The target was the chaperone protein TorD from Aeromonas salmonicida.

Target sequence: MQEFLATSERRAELYWWFATLFSAELSDKQIAEYDSYDVRSFLKSLSTLDPMRPAVTELNEAIARLLVRDERATALAADFKGLFLADTAVQPYESAHLDASSLGRMQQRLVRLAIDVSAKYPQPVDHLGVELDLMGNLIIRAAEAPSADQREQWLGEQEAVLHGHLLAWFPHFEVACRAADPFGFYGASARLLGVFLTMDANYLSLVKPASSAD

Starting minibinder sequence: SMDRGAKAFLLILGLANEMQNFLKRTKNEEPKEEIEEIMKELREKILEGSEKIIEIAEEFKKRAREIIDDDEDDN

A model of the two together, with the target as the first chain:
């Protein structure tokens, strides 16, 4: 198996995990899964990376509090609503942190790529969850590309979304989310995502060097 | 429970981060170009499915240490 394929599958998994996490409330069953061997092992494996370790530690502490929280599913859903849906919410949309052209740029990109996210995401296409899910889609397209030229195209699309969309606004969202989160689960998750985006930008610079840019 | 694919992911993600951060701190163009050549080799082995990635990681760490030692000796 190619290392590029294996790395791509794990990158896509992370992007989809975060996309799901910020797009919808967690059920009690989903909360309970954070105590599973699989999730604990996954987070432990990420902590072997020095840049991720403090964020994983914070998230694990929040998970421990969440698992024993009274009426945890209802309480966490209230956190989600207060953070992301209320009139005073932290706005999980690029256009709320940059400018109104952000939504149009994402709409044009999805049309050009022939990607329809509406069945999975009812939110506007500049929502954090949509931008994260798009990264996962582009990662798999690069991994499945039949030629080096097509692979390079899909790697270029990943760089464009990561730098031109996600990293352009996510650091501001992370600060706001951490400041506004009373319980700390979503704030810790946003911290870990921020570290991952930075590390993934370094990965993309390695596998898609800017030498072809003029 | 950690399979070979997960181990490769963690090694490569970690190594890419170390290499890129080293480049950002490196002031002289000649050592910077040397590390960039090692990174090009790593890119090829990642894309071609070579088991030589550990050897490239060791080469990078050895050369990065030598660059640091040379800077200290110049003081």
């Amino acid at each position: 198996m190619q290392e590029f394929l294996a790395t791509s599958e794990r990158r896509a998994e992370l992007y989809w995990w975060f996309a799901t996490l910020f797009s919808a409330e967690l059920s009690d069953k989903q909360i309970a899964e954070y105590d599973s061997y699989d999730v604990r092992s996954f987070l432990k494996s990420l902590s072997t990376l020095d840049p991720m370790r403090p964020a994983v530690t914070e998230l694990n502490e929040a998970i421990a509090r969440l698992l024993v929280r009274d009426e945890r599913a209802t309480a966490l859903a209230a956190d989600f609503k207060g953070l992301f849906l209320a009139d005073t919410a932290v706005q999980p949309y690029e256009s709320a942190h940059l400018d109104a052209s952000s939504l149009g740029r994402m709409q044009q990109r999805l049309v050009r790529l022939a990607i329809d996210v509406s069945a999975k995401y009812p939110q506007p296409v500049d929502h954090l969850g949509v931008e994260l899910d798009l990264m996962g889609n582009l990662i798999i397209r690069a991994a499945e590309a039949p030629s080096a030229d097509q692979r390079e195209q899909w790697l270029g699309e990943q760089e464009a979304v990561l730098h031109g969309h996600l990293l352009a606004w996510f650091p501001h969202f992370e600060v706001a989310c951490r400041a506004a989160d009373p319980f700390g689960f979503y704030g810790a998750s946003a911290r870990l995502l921020g570290v991952f985006l930075t590390m993934d930008a370094n990965y993309l610079s390695l596998v898609k060097p800017a030498s072809s840019a003029d | 429970s950690m399979d070979r694919g997960a181990k490769a992911f963690l090694l490569i993600l970690g190594l890419a981060n170390e290499m890129q951060n080293f480049l950002k701190r490196t002031k002289n163009e000649e050592p910077k170009e040397e590390i960039e050549e090692i990174m090009k080799e790593l890119r090829e082995k990642i894309l071609e499915g070579s088991e030589k990635i550990i050897e490239i990681a060791e080469e990078f760490k050895k050369r990065a240490r030598e660059i640091i030692d040379d800077d200290e000796d110049d003081n």

Every structure and binding effect described here was predicted by computation, and none was measured.

The first step was Q20Y, in the binder's first helix, and the variant's predicted binding surpassed that of the starting design. Glutamine had rested against target N202 and S205. Tyrosine kept both, reached L206 and hydrogen-bonded to the S205 backbone, suggesting that a ring covered this stretch of target helix better. The variant became the incumbent, the best design so far.

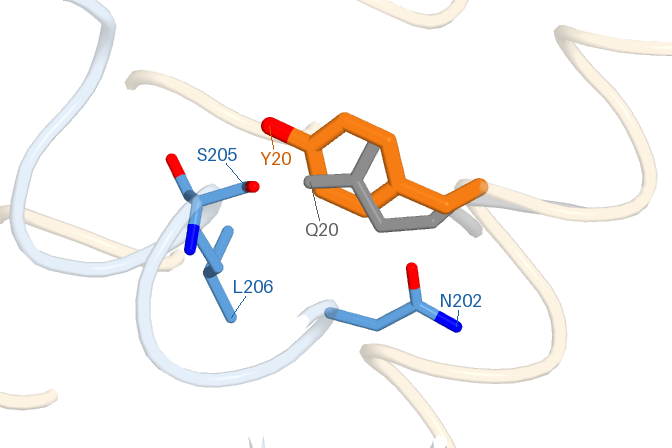
Q20Y beside target N202, S205 and L206, with the old side chain gray, the new one orange and target residues blue. These views use one predicted model apiece and draw its polar contacts as dashes; the discussion ignores those that don't recur across predictions.

Introducing L13F into the same helix left predicted affinity about the same. Leucine had touched target M199, while phenylalanine also met R11, F196, D200 and Y203. Binder D3, however, lost its salt bridge to target R10, so accommodating the ring may have cost as much as it gained. Leucine stayed.

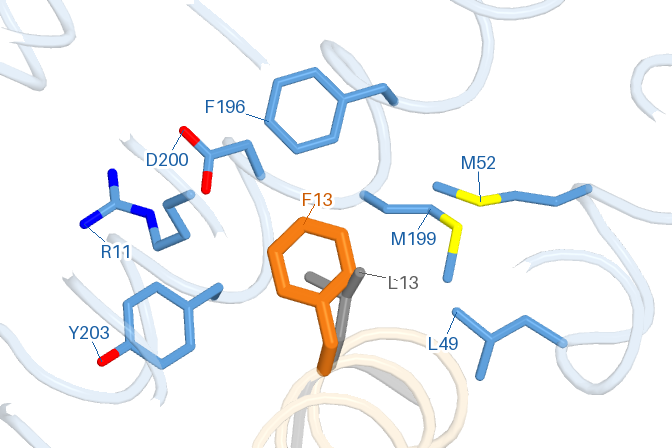
L13F among target R11, F196, M199, D200 and Y203.

Against the incumbent, I46V in the binder's second helix won on predicted affinity and was kept. Isoleucine had contacted target F4, L206 and V207, whereas valine touched only F4. Elsewhere, binder F9 gained target F196 and Y203, although binder L10 lost contacts. The smaller side chain may have let the first helix settle differently against those aromatic residues.

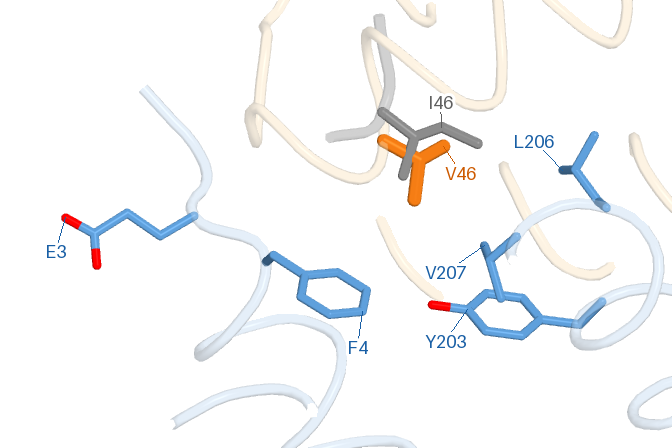
I46V with target F4, L206 and V207.

For A6E, in the first helix, computed affinity stayed level with the incumbent's. Alanine already lay against target R10, and glutamate kept that contact while adding a hydrogen bond to target S45. The bond perhaps only repaid the cost of drawing a charged group out of water. The swap was dropped.

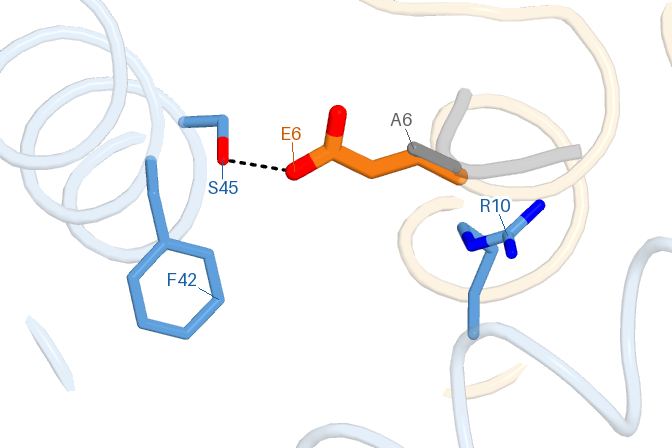
A6E near target R10, F42 and S45.

Predicted binding by a variant combining L13F, R43W and V46T resembled that of the incumbent, which stood. Phenylalanine added target D200 and Y203, and threonine touched target F4 as valine had. In the second helix, tryptophan gave up arginine's salt bridge to target E152, its hydrogen bond to the V207 backbone and its contact with P209, lying instead against F4, L155, L206 and V207. Nonpolar contact may have replaced polar attraction, but the swaps' effects could not be separated.

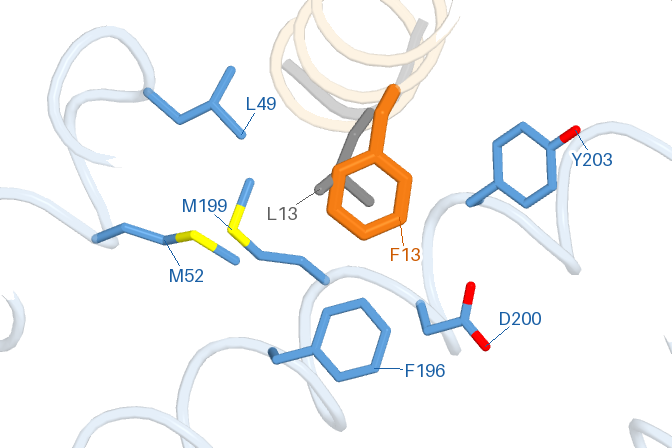
L13F with target L49, F196, M199, D200 and Y203.

Introducing R4K, Y20Q and V46I together lowered predicted affinity, and none was kept. Neither residue at binder position 4 held a steady target contact in this comparison. Glutamine lost target S205 and L206, and with isoleucine back, binder F9 no longer met target F196 and Y203. Undoing the two earlier gains was the likeliest cause.

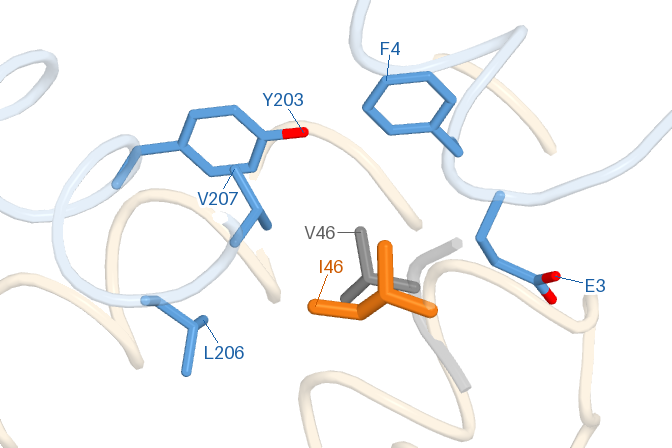
V46I beside target F4, Y203, L206 and V207.

Against the incumbent, which now carried V46, L13F alone lost on predicted affinity and was set aside. The ring reached target R11, D200 and Y203 but left L49, while binder M2, A6 and F9 lost target S45, R10 and R11, respectively. Its bulk again seemed to unsettle neighbouring contacts, at a cost that depended on the rest of the binder.

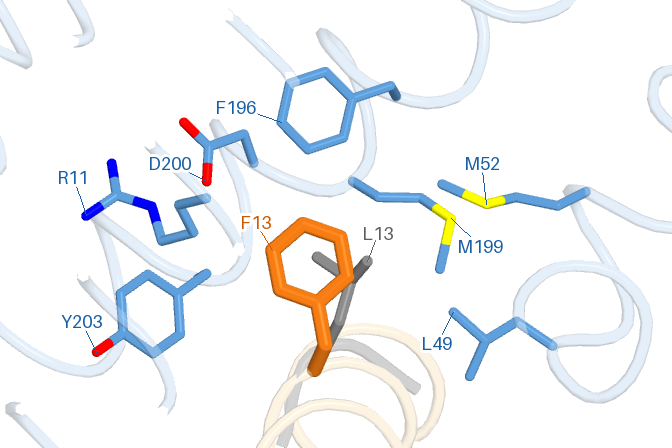
L13F amid target R11, L49, F196, M199 and Y203.

With Y20F, E34Q and E36K, predicted affinity rose sharply, and all three swaps were carried forward. Phenylalanine kept tyrosine's contacts with target N202, S205 and L206 without the hydrogen bond, so the hydroxyl appeared dispensable. Binder positions 34 and 36, in the second helix, had no lasting target contact before or after, though their swaps made the binder less negative. The contacts did not explain so large a gain, and no single swap could be credited.

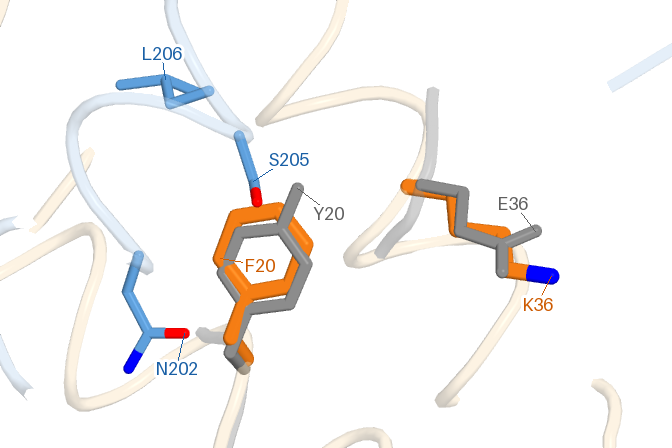
Y20F and E36K, shown with target N202, S205 and L206.

Predicted binding by the L13A, R43T and E48H variant trailed far behind that of the incumbent. Alanine only grazed the target where leucine had sat against L49, F196 and M199. Threonine hydrogen-bonded to the backbone of target L206 but lost P209, and histidine gained a backbone hydrogen bond to target M1. An emptied hydrophobic patch and a shorter side chain at binder position 43 were both plausible causes. The set was discarded.

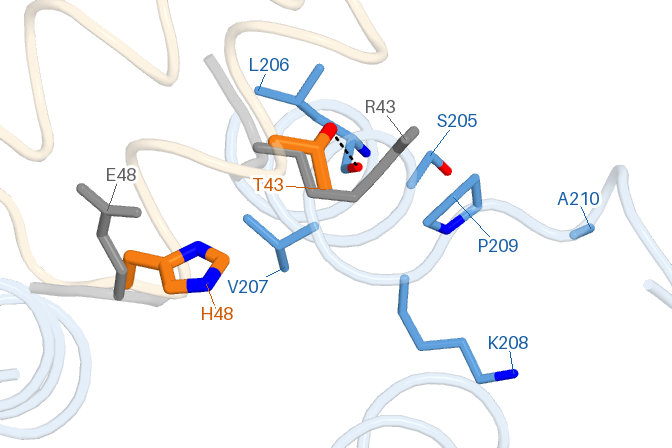
R43T and E48H, shown with target S205 through A210.

Introducing N17W into the first helix kept modelled affinity about level. Asparagine had touched target M199 and hydrogen-bonded to N202; tryptophan kept M199 and exchanged the bond for contact with P51. This looked like an even trade of polar for nonpolar contact, and asparagine stayed.

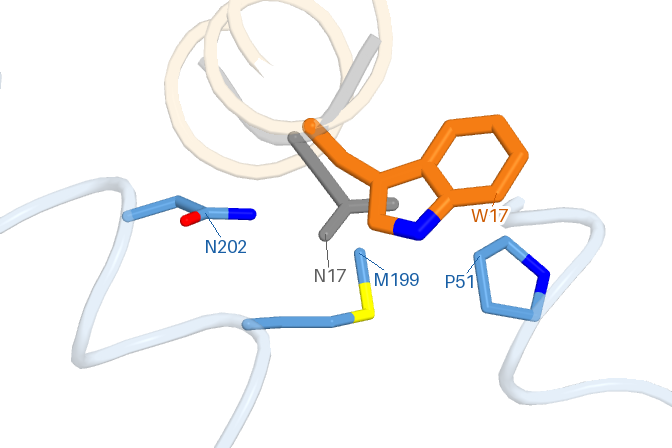
N17W near target P51, M199 and N202.

Against the incumbent, F20Q lost heavily on predicted affinity. Glutamine still touched target N202 and S205 and even hydrogen-bonded to the N202 backbone, but it gave up L206. The salt bridge from binder D3 to target R10 also went. As in the first step, a ring covering the target's leucine seemed worth more than a polar side chain, and phenylalanine was retained.

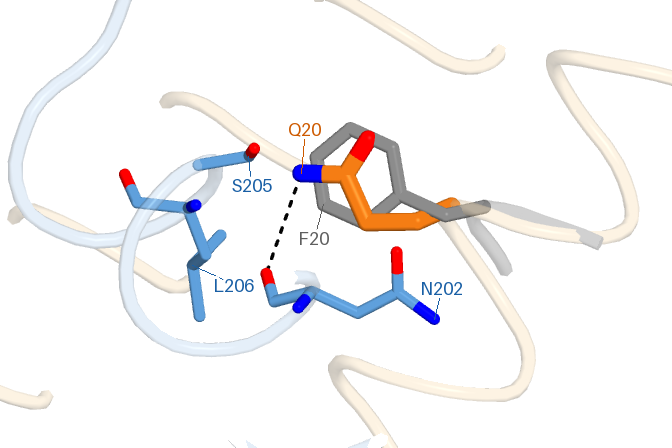
F20Q beside target N202, S205 and L206.

For L10E, I12L and L13F together, all in the first helix, computed affinity fell steeply, leaving the incumbent in place. Binder L10 had lain against target S45 and L49, whereas glutamate turned to T48 and hydrogen-bonded there. Binder position 12 kept target Y203, and phenylalanine again spread to D200 and Y203 while leaving L49. Placing a charge beside a hydrophobic patch may have hurt, though L13F had already lost alone.

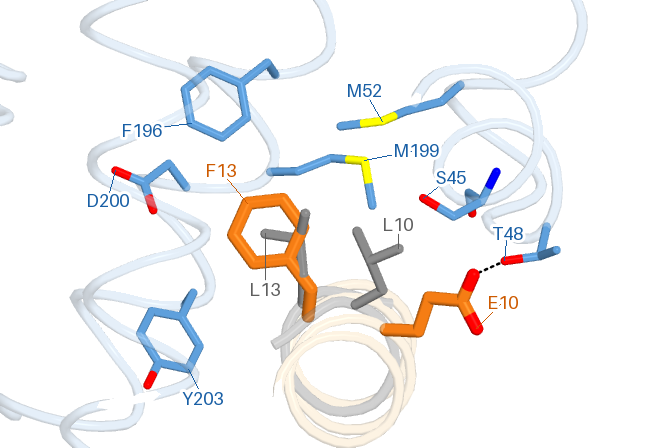
L13F and L10E with target S45, T48, M52, F196, M199 and Y203.

Predicted binding by the R43V variant fell far short of the incumbent's, so arginine stayed. Valine kept target L206 and V207 but missed P209 in the following loop, and binder F9 lost target F196 and Y203. Tryptophan had also lacked the charge and the P209 contact, yet tied within a combination. Valine's short, branched shape was therefore a likelier problem than either loss alone.

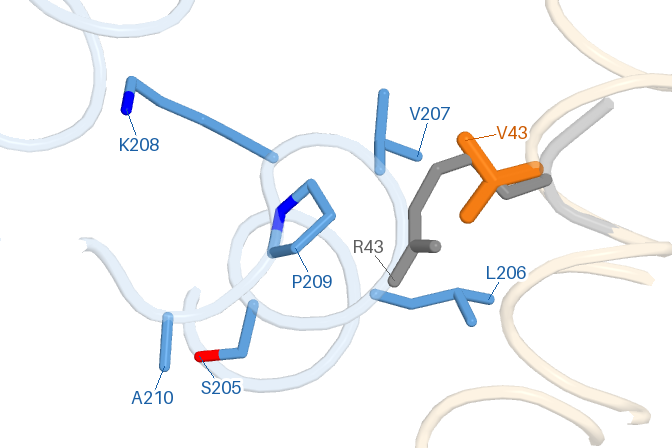
R43V alongside target L206, V207, K208 and P209.

Introducing D3S, E30K and E51P made little difference to predicted affinity, and they were not adopted. In the binder's opening loop, serine only brushed target R10, where aspartate had formed a salt bridge. Binder position 30 stayed clear of the target, and proline lost a faint contact with target E3. New contacts from binder L23 and K24 to the target's C-terminal end may have compensated, or the bridge may have mattered little.

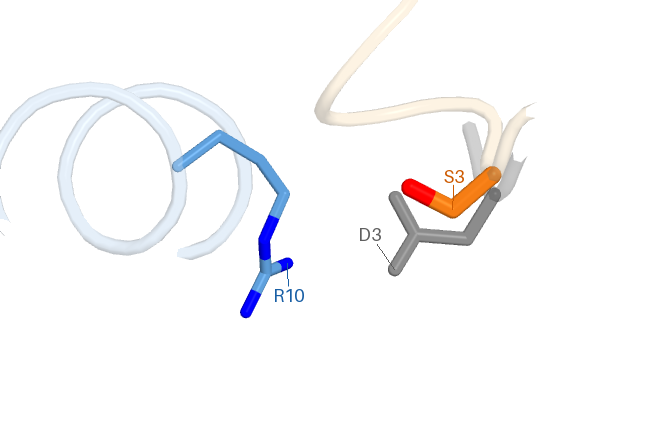
D3S next to target R10.

Against the incumbent, the A6E, L13M and F20N variant lost by a wide margin on predicted affinity and was dropped. Glutamate formed a salt bridge with target R10 and a hydrogen bond with S45, while methionine exchanged target L49 for Y203. Asparagine hydrogen-bonded to the backbone of target N202 but left S205 and L206. Given F20Q, the missing ring was the leading suspect, although this step did not isolate it.

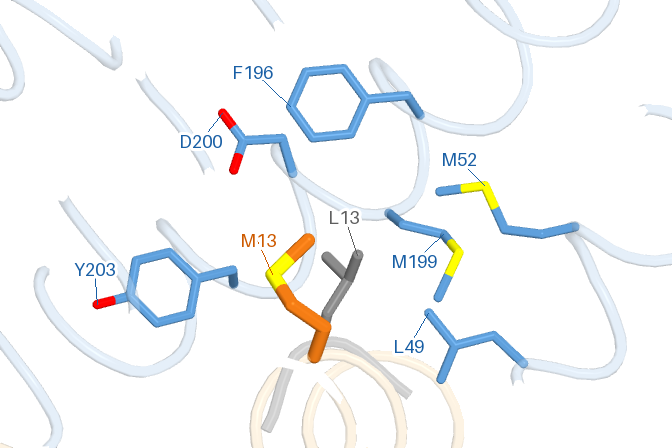
L13M among target L49, F196, M199 and Y203.

For N21L, in the first helix, predicted affinity stayed level. Asparagine had only skimmed target N202 and leucine found no steady partner, which suggested that the position lay at the edge of the interface. The incumbent stood.

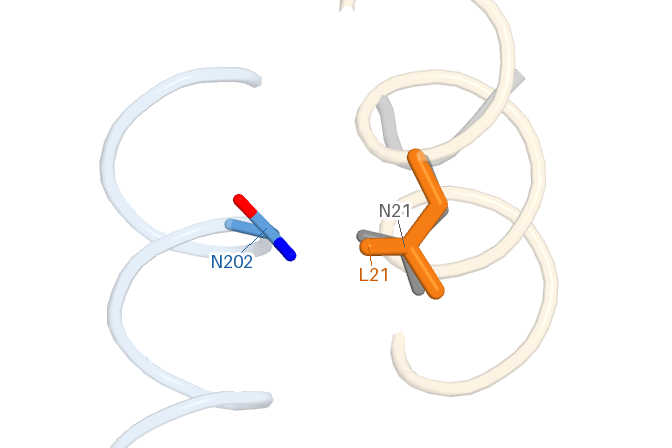
N21L near target N202.

The best design overall came from the eighth step. It differed from the start by Q20F, E34Q, E36K and I46V, had a confidently modelled interface, and was predicted to bind far better.

Final sequence: SMDRGAKAFLLILGLANEMFNFLKRTKNEEPKEQIKEIMKELREKVLEGSEKIIEIAEEFKKRAREIIDDDEDDN

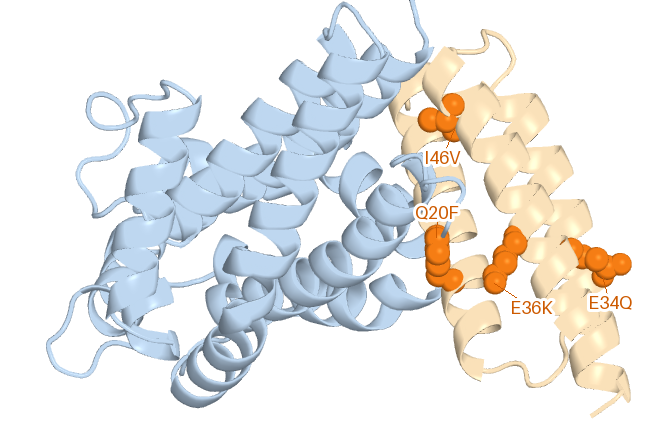
The whole final complex, with the target pale blue, the binder pale orange and the side chains that differ from the start as orange spheres.

The predictions favored a mostly hydrophobic binder face, with an aromatic ring at position 20 covering target N202, S205 and L206. They favored leucine at binder position 13 against target L49, F196 and M199, and valine over isoleucine at position 46 against target F4. Position 43 appeared to need a long or large side chain, such as arginine, along target L206 and V207. Binder F9, never swapped, sat among target T7, R11, L14, F196 and Y203, while binder L10 covered target S45 and L49. A less negative second helix may also have helped, but was adopted only alongside Y20F.

The clearest things to avoid were a polar amide at binder position 20 and a short, branched residue at 43. Phenylalanine at 13 never improved a design, while alanine at 13 and glutamate at 10 were suspect only from combined swaps. Added hydrogen bonds and salt bridges were no reliable guide to predicted gains, which seemed to depend more on side chains sized to fit the target's nonpolar surface.